# Varying an antibody against a winged helix-turn-helix regulator

Our target was a winged helix-turn-helix transcriptional regulator from Bacillota: MGQTEISARRFHLLSDPIRLKIILLLRDGEMCVGDLAETLGLSQPKVSYHLKLMHTENLLQRRTEGTWSYYSLTTDVRDWVKKEVDDLLSIAPVAHSN

We started from this antibody Fv, each chain numbered sequentially: VH: QVQLQESGPGLVKPSETLSLTCTVSGFIVYKENWHWVRQAPGKGLEWLGVIYPLGITRYNTPFTSRLTISVDTSKNQFSLKLSSVTAADTAVYYCARTYRKALDHWGQGTLVTVSS VL: EIVLTQSPDFQSVTPKEKVTITCRASQSVSRVLHWYQQKPDQSPKLLIKHASTLQSGIPSRFSGSGSGTDFTLTINSLEAEDAATYYCQQARHAPYTFGQGTKLEIK

Backbone model:
């Protein structure tokens, strides 16, 4: 998969209101799936779907304690976005024949 | 330089709605997580609920049907409404801010008495 | 709901002595356990956050320890101004809950 497809997939994570709300809740520290679901007024499967997408792209990290799954932000979201922009802009320009 | 100050009527009749406002200085109210906590006379602290950015709220279980927490960004305030009050709702009410899940700033508290 | 049980409920102590207050959670709260001090007619004040981190401006005679279900607040060399009620609070799982309080008086 090329860098533009990777970057587009990652930026798309930030284009969903539910995922933005998850980010805002997790600014204050990790939360279990149950607390996220209850706070958002959503089913646990629906929240888990979004958490899995965000975890797969390393926006969230996951930790298990007993039967509980906890999610937290891997880094400041501003840094996560900046890194993706930097990676994209480091692609060498394609030379055009005149 | 951060200040939180509760305000509202000190006396509320049974079955009516208790309404309080917390005025915030030193923070922008819509950027933080804000809590209400109460303490009945001679009793311990009881968490009532929280409001997050974008109006996301979470309430303590006994209060889910009676409690509303809201924000007024134009006045840099957040508020509490507790409906259908009884004498059991007599308490000092505190507003507070969390950072990293700890309540690091508290208002001075305001006593609300529920009495006929 | 996670219940926090403090011990003791009340303690009368002599200045300069070491004081230990415990907080036991009904289920693990990891390290998301905070301690507050409340003096008469005042609002609570954060002392210790995340089990062991001293809040800015709090004297070093206060310390906290623990993880999971068992937590301790320690006051090394108690001072007269430490007469207050102390509360533990968990913020691991909503609803967030407080212990019943421990009242310290100076003898």
């Amino acid at each position: 998969m090329g860098q533009t497809e990777i970057s587009a997939r990652r930026f798309h994570l930030l284009s969903d209101p539910i995922r933005l709300k998850i980010i805002l809740l997790l600014r204050d520290g990790e939360m279990c799936v149950g607390d996220l679901a209850e706070t958002l007024g959503l089913s646990q499967p629906k929240v888990s779907y979004h958490l899995k997408l965000m975890h797969t792209e390393n926006l969230l990290q996951r930790r298990t304690e007993g039967t509980w799954s906890y999610y937290s932000l891997t880094t400041d979201v501003r840094d996560w976005v900046k890194k993706e922009v930097d990676d994209l802009l480091s692609i060498a320009p394609v030379a055009h024949s005149n | 330089q951060v200040q939180l100050q509760e305000s509202g009527p000190g006396l509320v009749k049974p079955s009516e709605t208790l309404s309080l406002t917390c005025t915030v200085s030193g923070f922008i109210v819509y950027k933080e997580n804000w809590h209400w906590v109460r303490q009945a006379p001679g009793k311990g602290l009881e968490w009532l609920g929280v409001i997050y950015p974008l109006g996301i709220t979470r309430y303590n279980t006994p209060f889910t049907s009676r409690l509303t927490i809201s924000v007024d960004t134009s006045k840099n305030q957040f508020s509490l409404k507790l409906s259908s009050v009884t004498a059991a709702d007599t308490a000092v009410y505190y507003c507070a801010r969390t950072y990293r899940k700890a309540l690091d700033h508290w208002g001075q508290g305001t006593l609300v008495t529920v009495s006929s | 709901e996670i219940v926090l049980t403090q011990s003791p409920d009340f303690q009368s102590v002599t200045p300069k002595e070491k004081v230990t207050i415990t907080c036991r959670a009904s289920q693990s709260v990891s390290r998301v356990l905070h301690w507050y001090q409340q003096k008469p007619d005042q609002s609570p004040k954060l002392l210790i956050k995340h089990a062991s981190t001293l809040q800015s401006g709090i004297p070093s005679r206060f310390s906290g320890s623990g993880s999971g279900t068992d937590f301790t607040l320690t006051i090394n060399s108690l001072e007269a101004e430490d007469a207050a009620t102390y509360y533990c609070q968990q913020a691991r799982h909503a609803p967030y809950t407080f212990g019943q309080g421990t009242k310290l008086e100076i003898k």

Every structure and binding outcome here was computed rather than measured.

## Trial 1

We begin with heavy P53Q and Y99H, which together were predicted to bind worse. In CDR-H2, glutamine gained a hydrogen bond to target R27, which proline had only grazed, but the heavy K31 backbone lost its bond to that same arginine. Heavy position 99, in CDR-H3, hardly reached target D28 either way.

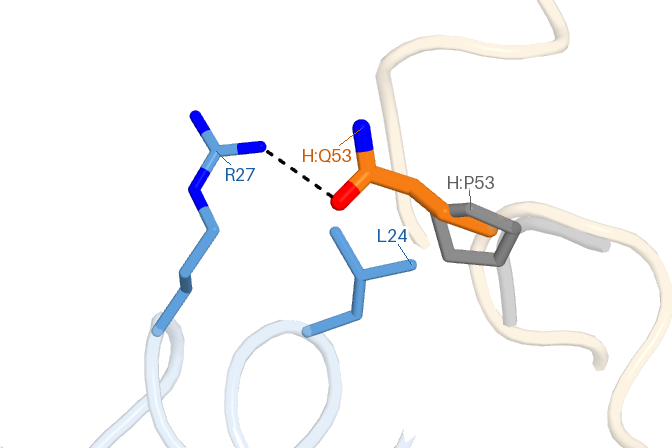
Heavy P53Q beside target L24 and R27, with the old side chain gray, the new orange and the target blue. Each close-up shows one of several predicted models, with close polar atoms joined by dashes; some don't hold up in repeat predictions, and the text doesn't count them.

## Trial 2

With heavy L54A, the modelled interface improved, giving us a new baseline. This CDR-H2 leucine had rested against target L24, whereas alanine scarcely met it. The contacts alone did not explain the gain; perhaps the smaller residue let the loop settle more comfortably.

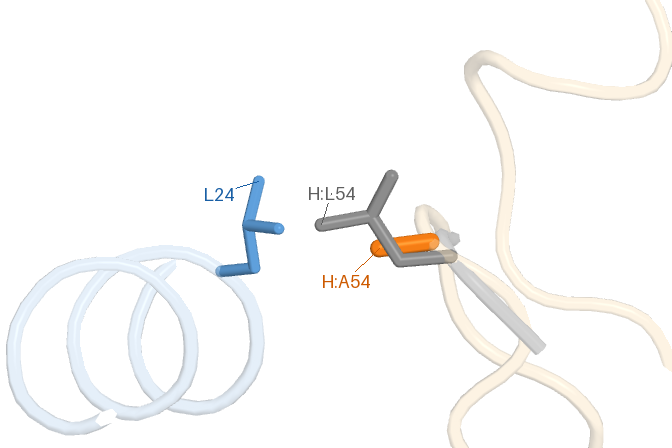
Heavy L54A next to target L24.

## Trial 3

Heavy N33K, in CDR-H1, made a far poorer predicted binder. Asparagine had only brushed target D28, and lysine formed a salt bridge with it. But consider the price: the new charge lay near target R27, and heavy K101 lost its backbone hydrogen bond to D28. Those costs probably outweighed the bridge.

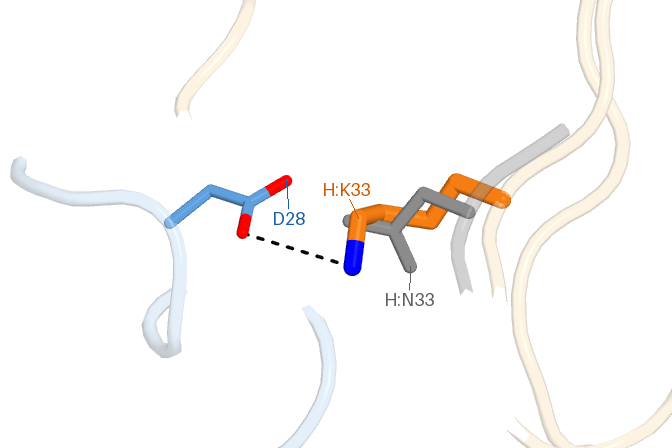
Heavy N33K with target D28.

## Trial 4

Next came heavy K31L with light R92L and H93N, a combination that was predicted to bind better and became the baseline. In CDR-L3, light R92 had formed salt bridges with target E30 and E65, but close to the positive target R63. Leucine gave up those bridges and packed against target E30 and Y70.

Light N93 still hydrogen-bonded to Y70, heavy L31 kept the backbone bond to target R27, and heavy K101 gained a backbone-to-backbone bond with target D28. Relief of charge repulsion may have helped, though we cannot credit any single change.

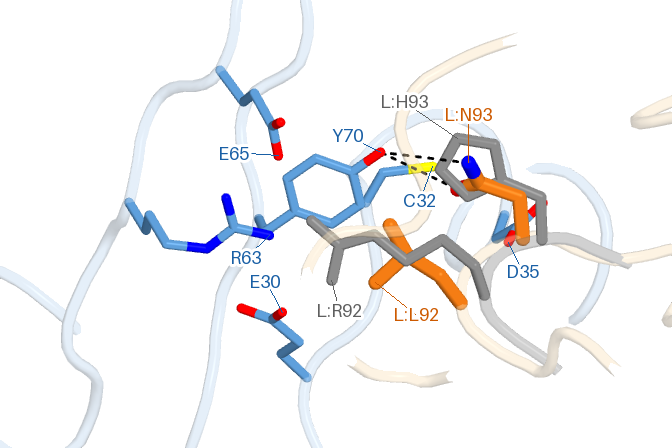
Light R92L and H93N among target E30, R63, E65 and Y70.

## Trial 5

When heavy K101T was paired with light L92F, the modelled interface deteriorated sharply. The CDR-H3 lysine had held target D28, G29 and E30 through packing and hydrogen bonds, while the leucine had lain against target E30 and Y70. The variant could not be placed reliably, leaving us no new contacts to interpret.

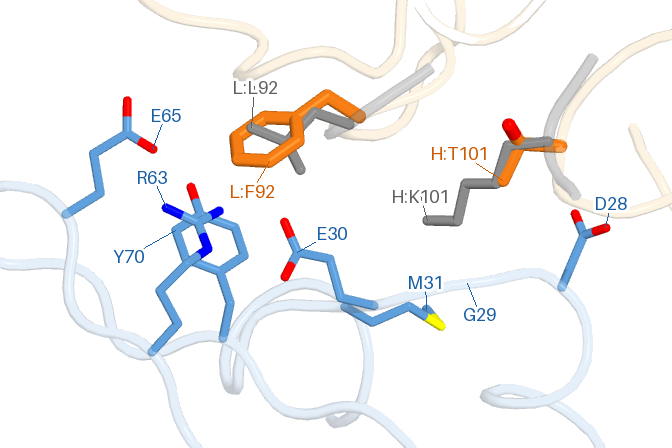
Heavy K101T and light L92F near target D28, G29, E30 and Y70.

## Trial 6

Light S28Y, S30E and A94S were predicted to be strongly deleterious together. In CDR-L1, tyrosine replaced a hydrogen bond to target E65 with packing, and the new glutamate sat near target E30, where like charges presumably repelled. Light position 94 kept its backbone bond to target D35.

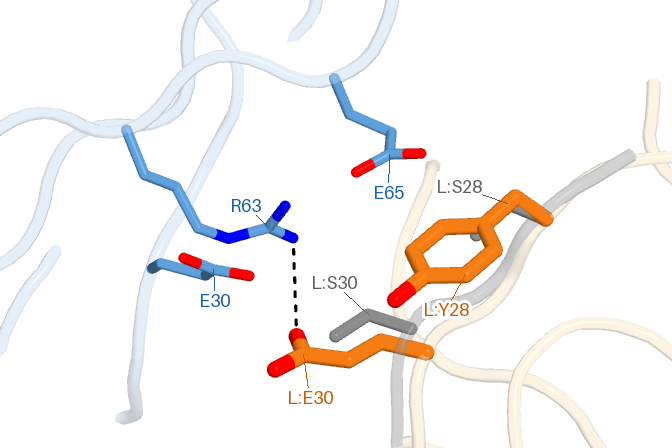
Light S28Y and S30E beside target E30, R63 and E65.

## Trial 7

Heavy T98K, in CDR-H3, was inferior by the score. You might expect lysine to pair with target D28, yet it hardly made contact. Threonine's hydrogen bond to D28 disappeared, as did the backbone-to-backbone bond between D28 and heavy K101, suggesting that a short polar residue fitted better.

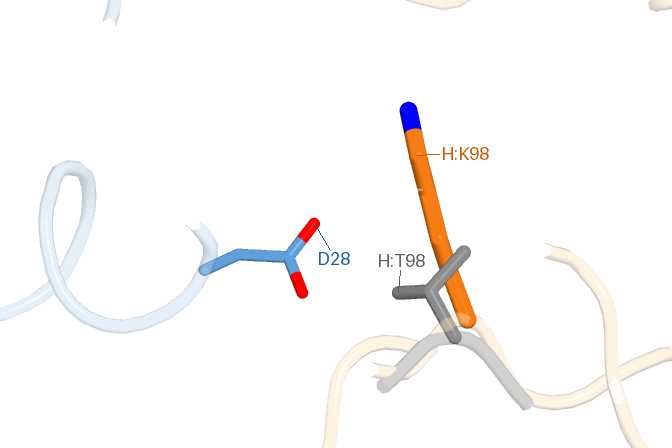
Heavy T98K alongside target D28.

## Trial 8

Combining heavy T57I with light L92K gave a much poorer predicted binder. Heavy position 57 remained at the fringe of target T39. The lysine restored salt bridges to target E30 and E65, but also put positive charge back beside target R63, a plausible penalty. Heavy K101 again lost its bond to the target D28 backbone.

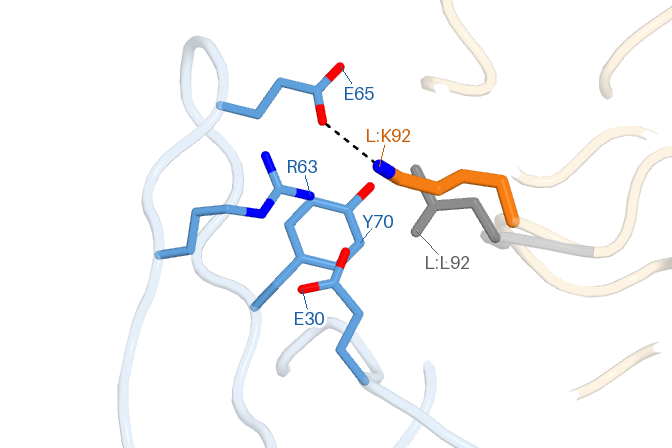
Light L92K among target E30, R63, E65 and Y70.

## Trial 9

Heavy P53L with light L92R was predicted to bind far worse. In the baseline, the proline had packed against target L24, and the light-chain leucine against target E30 and Y70. No trustworthy arrangement emerged for the variant, so altered loop shape and renewed repulsion remained only guesses.

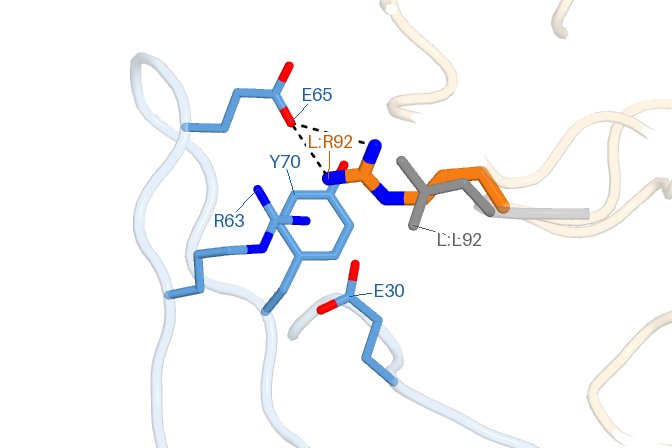
Light L92R with target E30, R63, E65 and Y70.

## Trial 10

After heavy Y52F, R58K and T98V, the modelled interface deteriorated greatly. In CDR-H2, lysine preserved arginine's salt bridges to target D35 and E38, but not its hydrogen bonds to target T39 and the D35 backbone. Phenylalanine stayed against target L25 while losing T39.

Valine merely packed against target D28, where threonine had hydrogen-bonded, and heavy K101 lost its bond to that residue's backbone. Each change looked conservative, but together they probably removed too much hydrogen bonding.

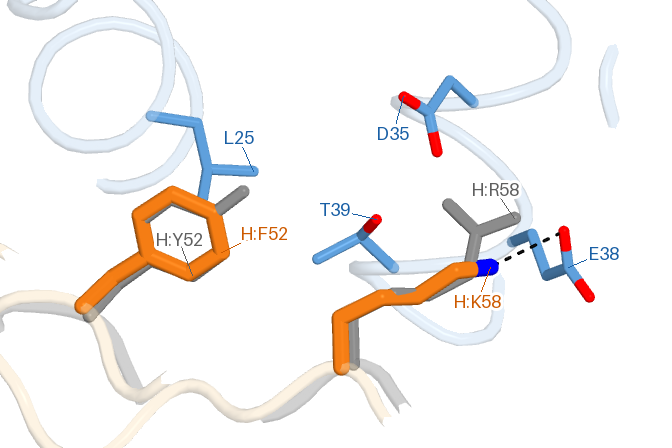
Heavy R58K and Y52F near target L25, D35, E38 and T39.

## Trial 11

Heavy Y99T and light A94P were jointly predicted to be deleterious. Proline, lacking an amide hydrogen, exchanged the backbone bond to target D35 for packing, which may explain the decline. Heavy position 99 stayed marginal, and new contacts between heavy N33 and target D28 apparently did not compensate.

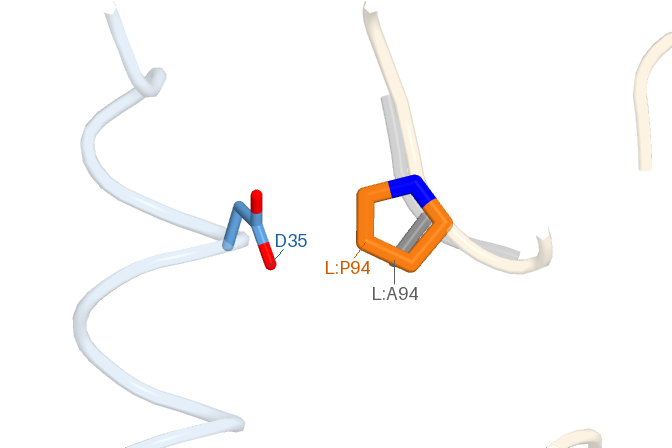
Light A94P next to target D35.

## Trial 12

The variant carrying heavy R58L with light S28Y and L92K was far inferior by the score. Leucine could not supply arginine's polar bonds to target D35, E38 and T39, and the light changes replaced residues contacting target E65, E30 and Y70. The modelled complex was too uncertain to tell us which mattered most.

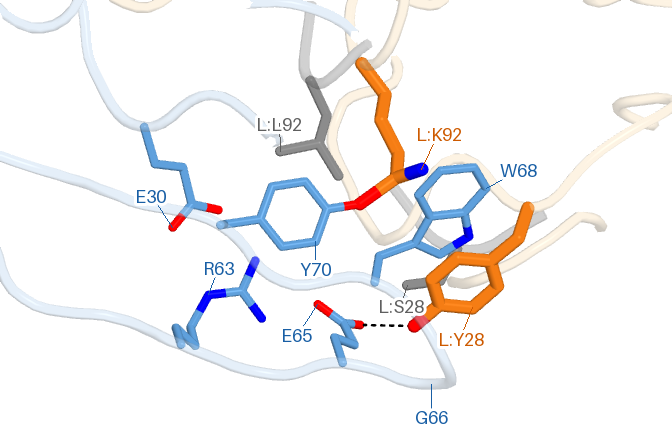
Light L92K and S28Y among target E30, R63, E65, W68 and Y70.

## Trial 13

Heavy L31K with light A94F produced a better predicted binder, and both changes entered the baseline. Phenylalanine retained alanine's backbone bond to target D35 and added packing against target M31 and D35. Heavy position 31 still bound target R27 through its backbone.

Meanwhile, heavy Y52 lost its packing with target T39, and heavy K101 its bond to the target D28 backbone. An aromatic ring against methionine plausibly offset those losses, although that change was not tested alone.

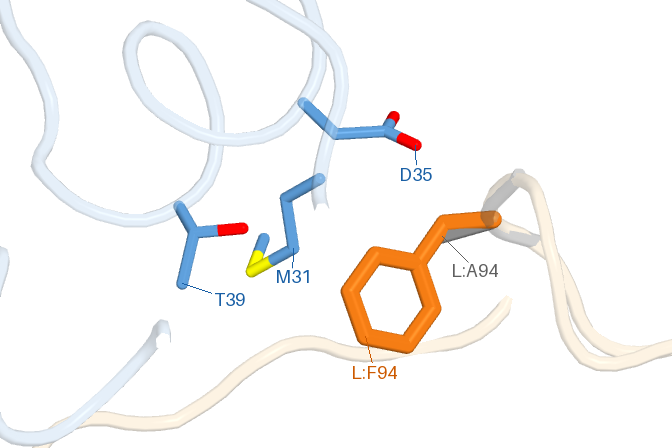
Light A94F beside target M31, D35 and T39.

## Trial 14

Heavy K31Y and Y99H were predicted to be roughly neutral, so the baseline stood. The backbone bond from heavy position 31 to target R27 survived, and histidine, like tyrosine before it, only skimmed target D28. Neither side chain seemed to contribute much.

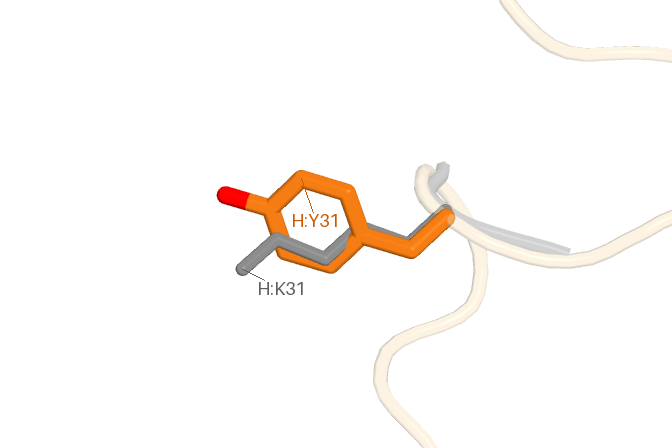
Heavy K31Y, with no target residue near enough to draw.

## Trial 15

Heavy R100G with light N93H and F94Y scored about the same as the baseline and was not kept. Glycine maintained the backbone bond to target D28, and tyrosine reproduced phenylalanine's contacts. Histidine still bonded to target Y70 and added packing against target C32 and W68, without a net predicted gain for the combination.

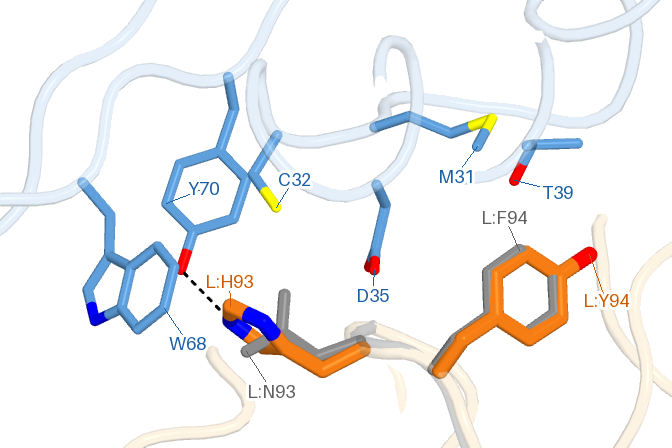
Light N93H and F94Y near target M31, C32, D35, W68 and Y70.

## What the target asked of a binder

The best design came from trial 13 and was predicted to bind far better than the start. It carried heavy L54A and light R92L, H93N and A94F: VH: QVQLQESGPGLVKPSETLSLTCTVSGFIVYKENWHWVRQAPGKGLEWLGVIYPAGITRYNTPFTSRLTISVDTSKNQFSLKLSSVTAADTAVYYCARTYRKALDHWGQGTLVTVSS VL: EIVLTQSPDFQSVTPKEKVTITCRASQSVSRVLHWYQQKPDQSPKLLIKHASTLQSGIPSRFSGSGSGTDFTLTINSLEAEDAATYYCQQALNFPYTFGQGTKLEIK

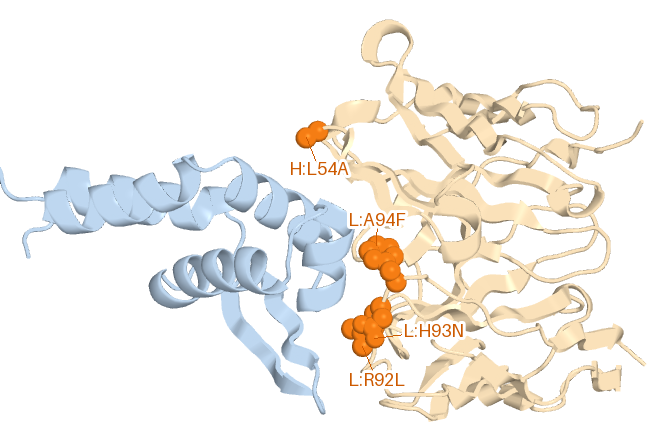
The final complex, with the target pale blue, the binder pale orange and side chains differing from the start as orange spheres.

So what should you take away? On the heavy chain, the predictions favored Y52, P53 and I56 against target K21, L24 and L25, with a small residue at heavy 54. They favored heavy R58 for bonding to target D35, E38 and T39, and a short polar heavy T98 with K101 around target D28. Heavy 31 and 100 bonded through their backbones and appeared tolerant of different side chains.

On the light chain, the preferred design had serine at 28 for target E65, uncharged leucine at 92, a hydrogen-bonding residue at 93 for target Y70, and an aromatic ring at 94 for target M31.

The predictions discouraged lysine at heavy 33 or 98. Less certainly, because these changes came in combinations, they also discouraged positive charge at light 92, negative charge at light 30 and proline at light 94. On this surface of mixed charges, they generally favored preserving hydrogen bonds over adding salt bridges.